# Nanobody edits against the PUA domain of glutamate 5-kinase

This site on the PUA domain of *Aliivibrio fischeri* glutamate 5-kinase posed a mixed chemical problem: hydrophobic side chains to cover, backbone groups needing hydrogen bonds, and charged arginines close by. All structures and binding effects below were computed, not measured.

Target sequence: KGSIVIDEGAVNAVQQKGSSLLSKGITEVSGHFVRGGVAKIVNTKGELIARGISRYSSDDLSKILGKHSQDIYAVLGYE

Starting nanobody: QVQLQESGGGLVQAGGSLRLSCTTSGRTSSIDLISWFRQAPGEEREFVGAIDWSGRSTDYADSVKGRFTISRDNAKNTFYLQMNSLKTEDTAVYYCAAVSGDPGSILGTNTYWGQGTQVTVSS

The predicted pose of the binder on its target:
Amino acid sequence: KGSIVIDEGAVNAVQQKGSSLLSKGITEVSGHFVRGGVAKIVNTKGELIARGISRYSSDDLSKILGKHSQDIYAVLGYE
Amino acid sequence: QVQLQESGGGLVQAGGSLRLSCTTSGRTSSIDLISWFRQAPGEEREFVGAIDWSGRSTDYADSVKGRFTISRDNAKNTFYLQMNSLKTEDTAVYYCAAVSGDPGSILGTNTYWGQGTQVTVSS
Repeated sequence: KGSIVIDEGAVNAVQQKGSSLLSKGITEVSGHFVRGGVAKIVNTKGELIARGISRYSSDDLSKILGKHSQDIYAVLGYE
Repeated sequence: QVQLQESGGGLVQAGGSLRLSCTTSGRTSSIDLISWFRQAPGEEREFVGAIDWSGRSTDYADSVKGRFTISRDNAKNTFYLQMNSLKTEDTAVYYCAAVSGDPGSILGTNTYWGQGTQVTVSS
């Protein structure tokens, strides 16, 4: 029910074994999903890169767009 | 490395209640949250709700909010899905899933699924 749009560098990270998608690689969050639900990962052209279970709600992701991982707790109260 | 076993499914009349269990075993130290999903025949798997590993925070799909509650029994490594006011549209195979992830990672690194338990709600 929702999508996470990522930049070109983050596409490479998602496709690399052992790499993680970090908040700073996200350019946009669209649709609605809660923590623990499925989100689609798309590039800036809207092409599907991956699907996964999101560890953050769409609302919370919108609050941390572009922030470093070390700042997440200060914004959300959890990490 | 993580094993999940759902139990507690069965036949129940509309308006009734049922409690499902999800027992976790194995190397659980990296597990971030437990999610419940359900799947009816011919349909895509649907998110039901989730609880973080500590049991502090829960989230629910709109279709079940107010009727379903997720909780944890810390002593038994068991998570519960309490389903009240059941409707025929709740009929499905219910799955629990354990999601691992590092702090700051947006997606789960690994997802472990149980085999599912059938819930049938009759009118």

Numbering is sequential along each chain and follows no antibody scheme. Residues belong to the binder unless marked as the target's.

## Asp59Gln and Val99Met

Asp59 in CDR2 touched target Val34, and Val99 in CDR3 touched target Ile53. The variant came out behind the starting design in the prediction. Gln59 bonded to the backbone of target Arg35 and Met99 reached target Arg55, but Ser35 and Phe37 lost contacts, which may have outweighed those gains.

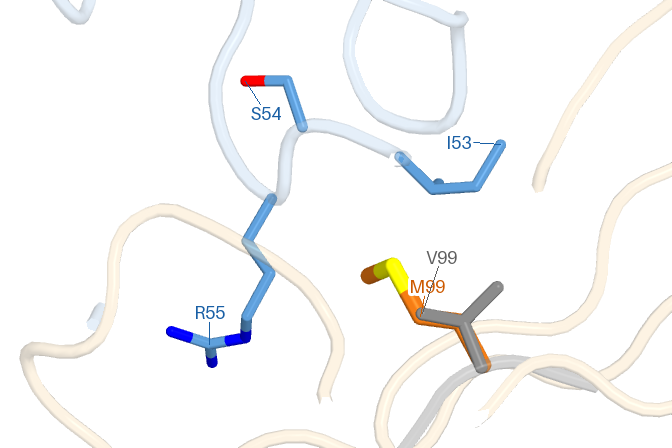
Val99Met, with the old side chain gray, the new one orange, and target Ile53, Ser54 and Arg55 blue. Throughout, dashed lines are the polar contacts of just the one model drawn; the text goes by what most predictions agree on, which may be fewer bonds.

## Asp59Gln and Gly108Thr

The same edit beside target Val34 was paired with one at CDR3's Gly108, whose backbone bonded to target Ile53. Predicted affinity increased slightly, and both edits were kept. Those contacts survived, while Leu107 gained target Ile53 and Ser54, suggesting a somewhat snugger loop.

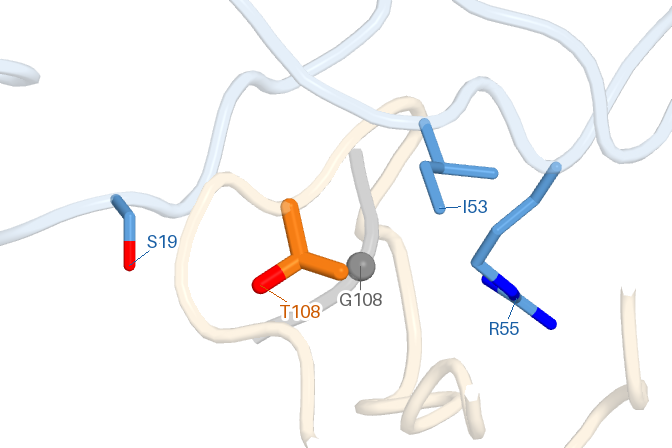
Gly108Thr beside target Ser19, Ile53 and Arg55.

## Leu33Gln

Leu33 in CDR1 rested against target Arg35 and Gly36. The edit was predicted to be very harmful. No reliable complex emerged, but a polar amide probably substituted poorly for leucine's nonpolar contact.

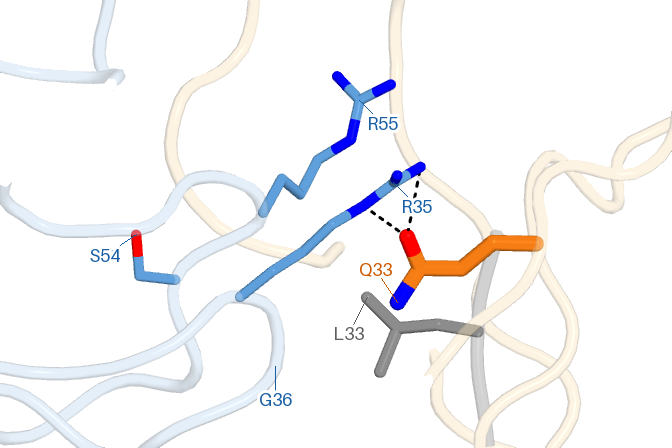
Leu33Gln with target Arg35, Gly36 and Arg55.

## Ala97Tyr, Asp102Trp and Gly104Tyr

These CDR3 residues only grazed the target: Ala97 at its Ile53, Asp102 at its Ser20 and Arg55, and Gly104 around its Leu22. Predicted affinity decreased sharply. The binder could not be placed reliably, perhaps because the aromatic rings crowded the loop.

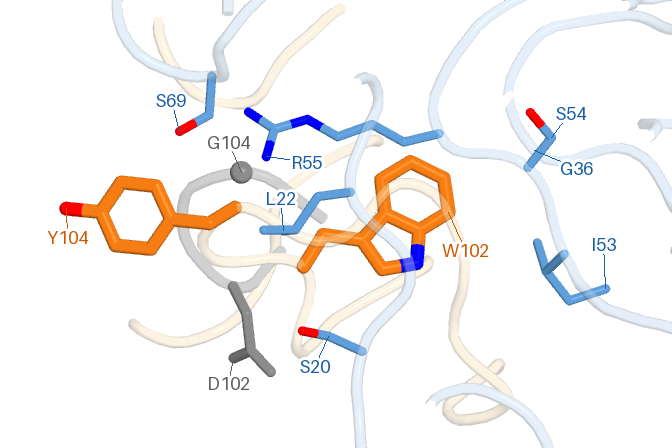
Asp102Trp and Gly104Tyr with target Ser20, Leu22 and Arg55.

## Gly104Val, Ile106Leu and Thr108Asp

Gly104 made little contact, and Thr108 bonded to target Ile53. Between them, Ile106 bonded to the backbone of target Leu21 and Arg55 and occupied a largely hydrophobic patch including target Leu22, Tyr56 and Leu61. Together the edits were predicted to be harmless but no improvement, and were not kept.

The binder shifted: Val104 met target Leu21, Gly52 and Ser54, Leu106 moved to target Val14, and Asp108 lost steady contact. Gains and losses apparently cancelled.

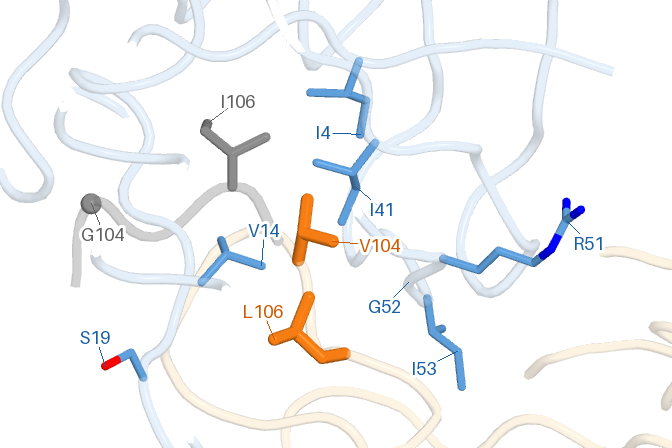
Ile106Leu and Gly104Val near target Val14 and Gly52, with the old binder laid onto the new pose.

## Gly104Val, Ser105Val and Ile106His

Gly104 skimmed target Leu22, Ser105 bonded through its backbone to target Arg55, and Ile106 held the hydrophobic patch. This variant came out far ahead in the prediction and became the best design so far.

In a shifted pose, Val104 took over Ile106's backbone bonds and much of its patch. Val105 contacted target Ile4, Leu21, Gly52 and Ser54, while His106 paired with the backbone of target Ile53 and lay against target Arg55. Valines favor extended backbones and may have suited this strand-like pairing, although no edit was isolated.

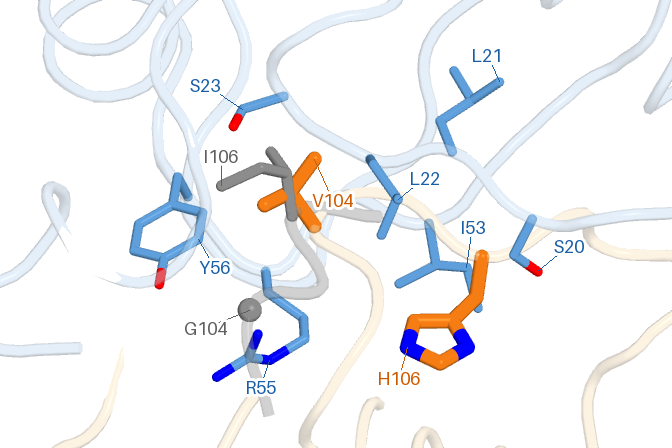
Ile106His and Gly104Val near target Leu22, Ile53 and Arg55, with the old binder overlaid on the new pose.

## Gln59Trp

Gln59 now only brushed target Val34 and Arg35. With tryptophan, predicted affinity decreased. The ring engaged both residues, but Leu33 lost target Arg55 and Val104 lost target Leu61, so the local gain possibly strained the fit elsewhere.

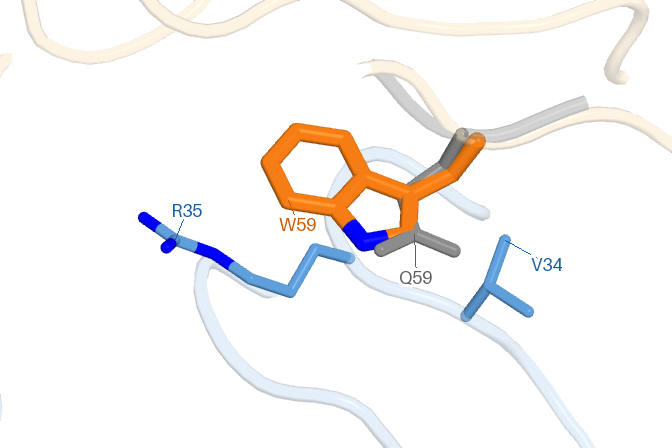
Gln59Trp beside target Val34 and Arg35.

## Ser100Trp, Val105Tyr and Thr111Phe

In CDR3, Ser100 grazed target Arg55 and Thr111 grazed target Ile53, while Val105 nestled against target Ile4 and Leu21. The variant fell far behind in the prediction. The pose shifted, with Tyr105 moving to target Ser20, Phe111 engaging target Ile53 and Trp100 adding little. Tyrosine may have been too large for valine's place.

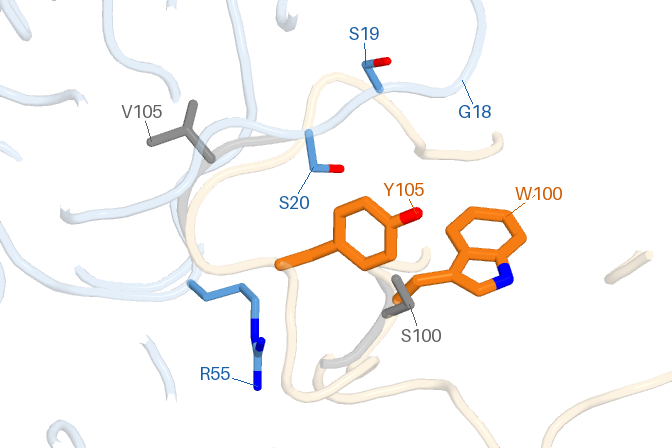
Val105Tyr and Ser100Trp near target Ser20 and Arg55, with the old binder overlaid on the new pose.

## Ala50Gln, Gln59Tyr and His106Ile

CDR2's Ala50 and Gln59 lightly touched the target around its Arg35, and His106 contacted target Ile53 and Arg55. The combination was predicted to be very harmful. With no dependable model of the complex, the cause remained unclear.

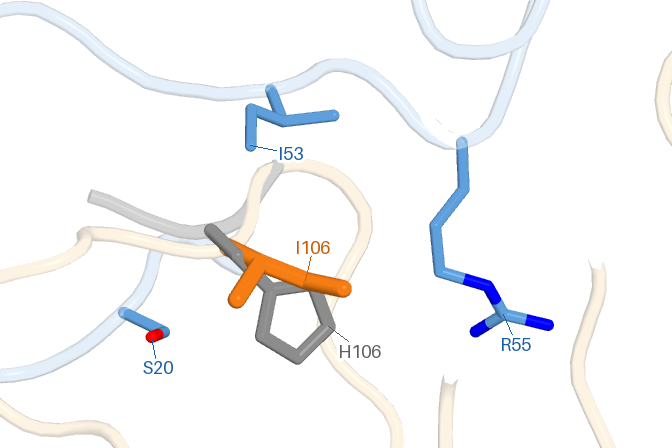
His106Ile with target Ser20, Ile53 and Arg55.

## Thr108Asn

Thr108 bonded to the backbone of target Arg51 through both its backbone and its hydroxyl, and touched target Gly52. Predicted affinity decreased. Asn108 kept only a faint contact with target Arg51, suggesting that its amide could not reproduce threonine's hydrogen-bond geometry.

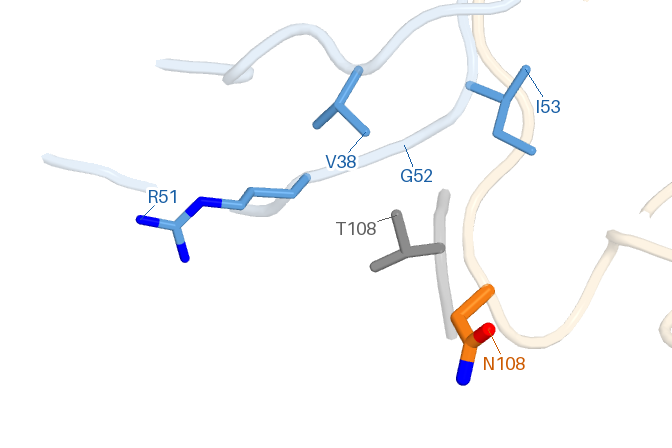
Thr108Asn beside target Arg51 and Gly52.

## Ser100Gly

Ser100 made only glancing contact with target Arg55. Removing its side chain was predicted to be helpful, and the edit was carried forward. Gly100 touched just as little, but Val99 reached target Arg55, while Asp32 lost its salt bridge to target Arg35. Glycine's backbone freedom may have let the loop settle.

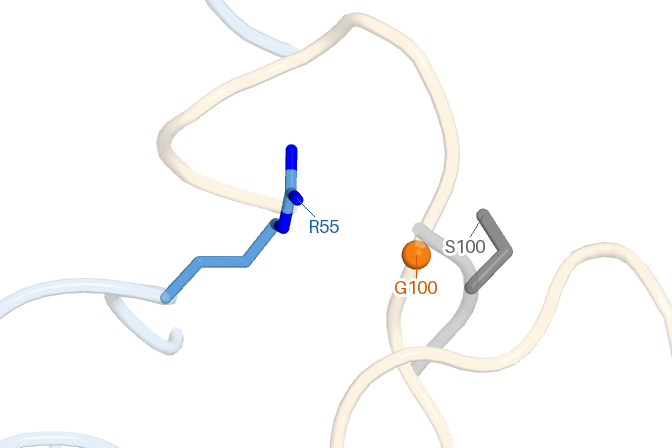
Ser100Gly beside target Arg55.

## Val104Thr, Val105Leu and Asn110Gln

Val104 held the hydrophobic patch, Val105 touched target Ile4 and Leu21, and CDR3's Asn110 bonded to the backbone of target Gly18. The variant came out far behind the best design so far in the prediction. In a shifted pose, Thr104 left the patch, Leu105 moved toward target Tyr56 and Ile72, and Gln110 lost the bond. Changed polarity and shape probably unseated the loop.

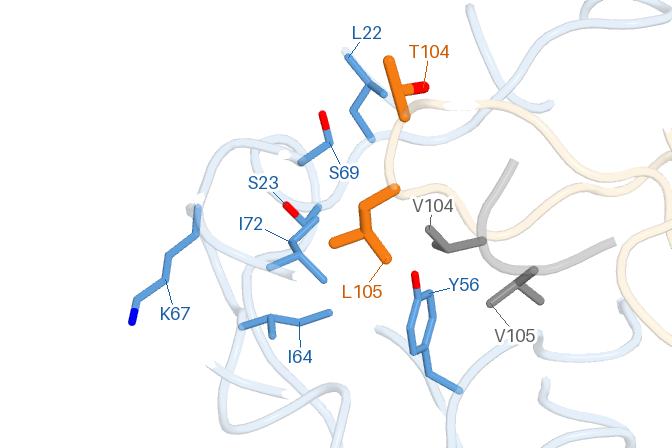
Val105Leu and Val104Thr near target Leu22, Tyr56 and Ile72, with the old binder overlaid on the new pose.

## Val104Asn and Thr108Glu

Val104 lay against target Leu22, Tyr56 and Leu61, and Thr108 bonded to target Arg51. Predicted affinity decreased greatly. The binder moved, with Asn104 bonding to target Ser69 and Glu108 to target Ser20 and Ile53. These polar contacts seemingly could not repay the lost hydrophobic burial.

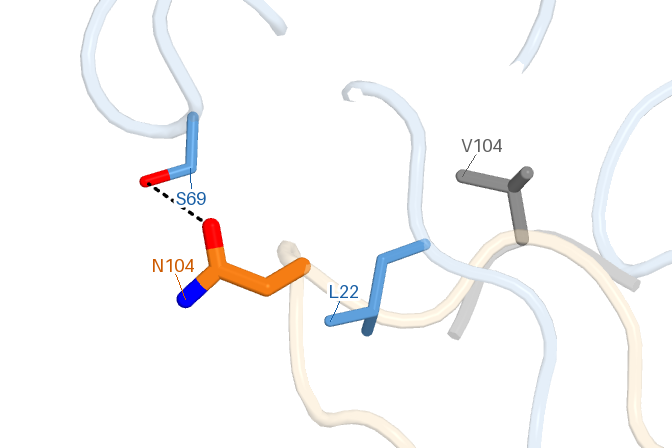
Val104Asn near target Leu22 and Ser69, with the old binder overlaid on the new pose.

## Asp32Ile, Ala50Asn and Asn110Glu

Asp32 in CDR1 formed a salt bridge with target Arg55, Ala50 skimmed target Arg35 and Gly36, and Asn110 bonded to target Gly18. These edits were predicted to be very harmful. Asn50 gained a bond to target Arg35, but the salt bridge and Asn110's bond vanished, and Phe47 lost target Gly36 and Gly37. Any of these losses could have contributed.

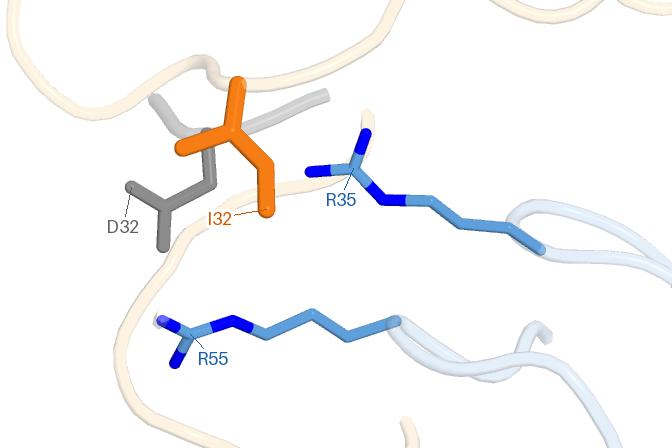
Asp32Ile beside target Arg35 and Arg55.

## Pro103Thr

Pro103 in CDR3 touched target Ser20 and bonded through its backbone to target Arg55. Threonine came out behind in the prediction. It kept both contacts and added target Leu21, but Val104 lost target Leu22 and Thr108 lost its hydroxyl bond. Proline's rigidity may have kept the loop aligned.

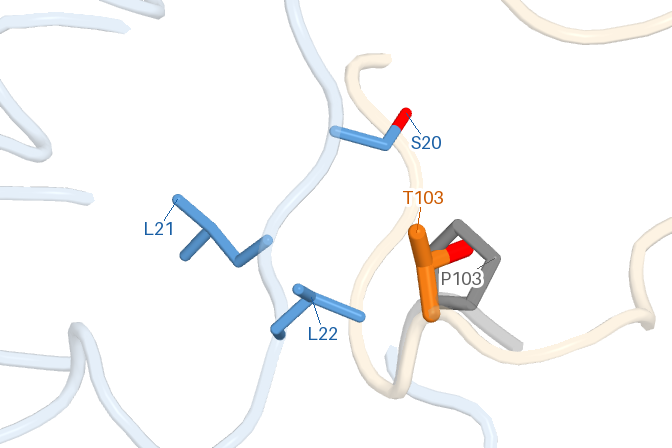
Pro103Thr beside target Ser20, Leu21 and Leu22.

## Thr108Tyr and Asn110Leu

Both old side chains bonded to the target's backbone, at its Arg51 and Gly18 respectively. Predicted affinity decreased steeply. Tyr108 spread onto target Val38 and Ile53, and Leu110 met target Ser19 and Ser20, but the added contact apparently could not replace those hydrogen bonds.

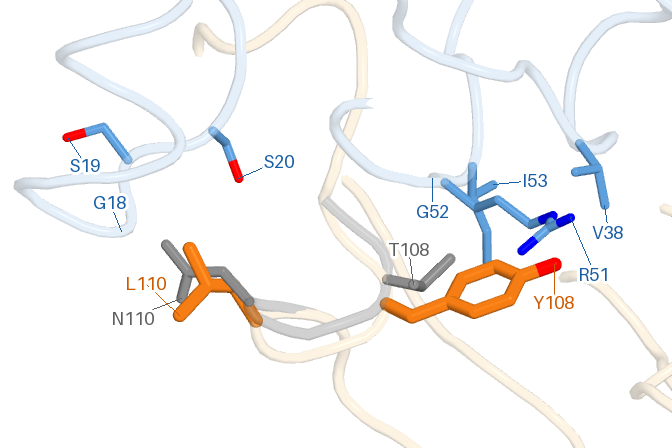
Thr108Tyr and Asn110Leu with target Gly18, Ser20, Val38 and Arg51.

## Arg56Gly, Gln59Asp and His106Asn

CDR2's Arg56 had no lasting target contact, Gln59 touched target Val34, and His106 contacted target Ile53 and Arg55. The set was predicted to be harmful. Asp59 and Asp52 gained salt bridges to target Arg35, and Asn106 kept its backbone bond. However, neither Asn106 nor Val99 lay against target Arg55, which may have mattered more.

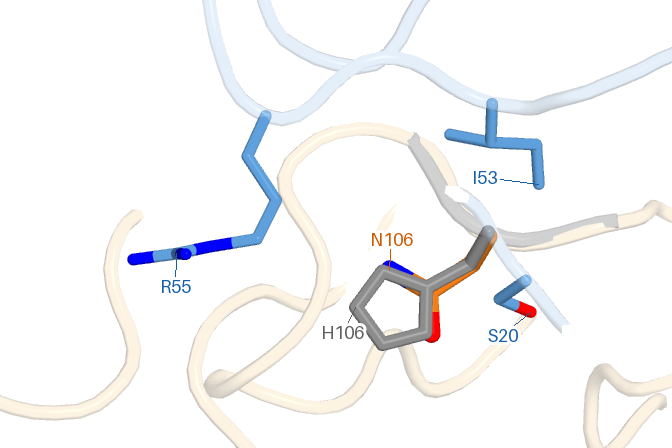
His106Asn beside target Ser20, Ile53 and Arg55.

## The final design

The overall best design carried Asp59Gln, Ser100Gly, Gly104Val, Ser105Val, Ile106His and Gly108Thr. It came out far ahead of the start in the prediction, with a confidently modelled interface.

Final sequence: QVQLQESGGGLVQAGGSLRLSCTTSGRTSSIDLISWFRQAPGEEREFVGAIDWSGRSTQYADSVKGRFTISRDNAKNTFYLQMNSLKTEDTAVYYCAAVGGDPVVHLTTNTYWGQGTQVTVSS

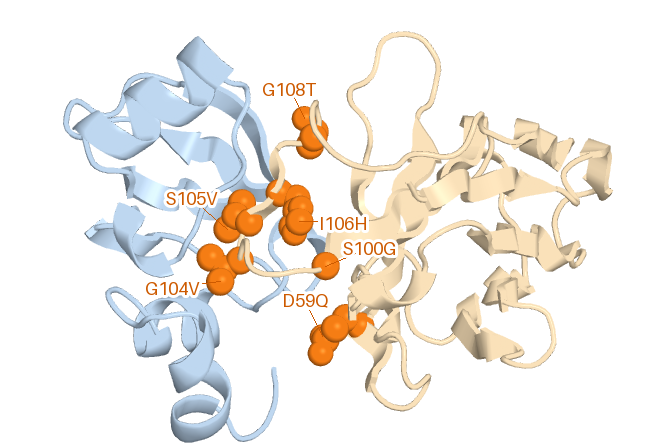
The final complex, with the target pale blue, the binder pale orange and side chains that differ from the start as orange spheres.

## What this target wants

The predictions favored a CDR3 whose backbone paired with target Leu21, Arg51, Ile53 and Arg55. Compact hydrophobic valines at 104 and 105 carried its center, preceded by flexible Gly100 and rigid Pro103. Short polar side chains, Thr108 and Asn110, bonded to the target's backbone. Acidic Asp32, Val99 and His106 surrounded target Arg55, while nonpolar Leu33 and framework Phe37 and Phe47 covered the target from its Val34 to Val38.

The predictions disfavored glutamine at 33, tryptophan at 59, threonine at 103 and asparagine at 108. Polar residues at 104 and larger ones at 105 also fared badly, though only tested alongside other edits. Extra bulk or new salt bridges were not favored when they cost existing CDR3 contacts.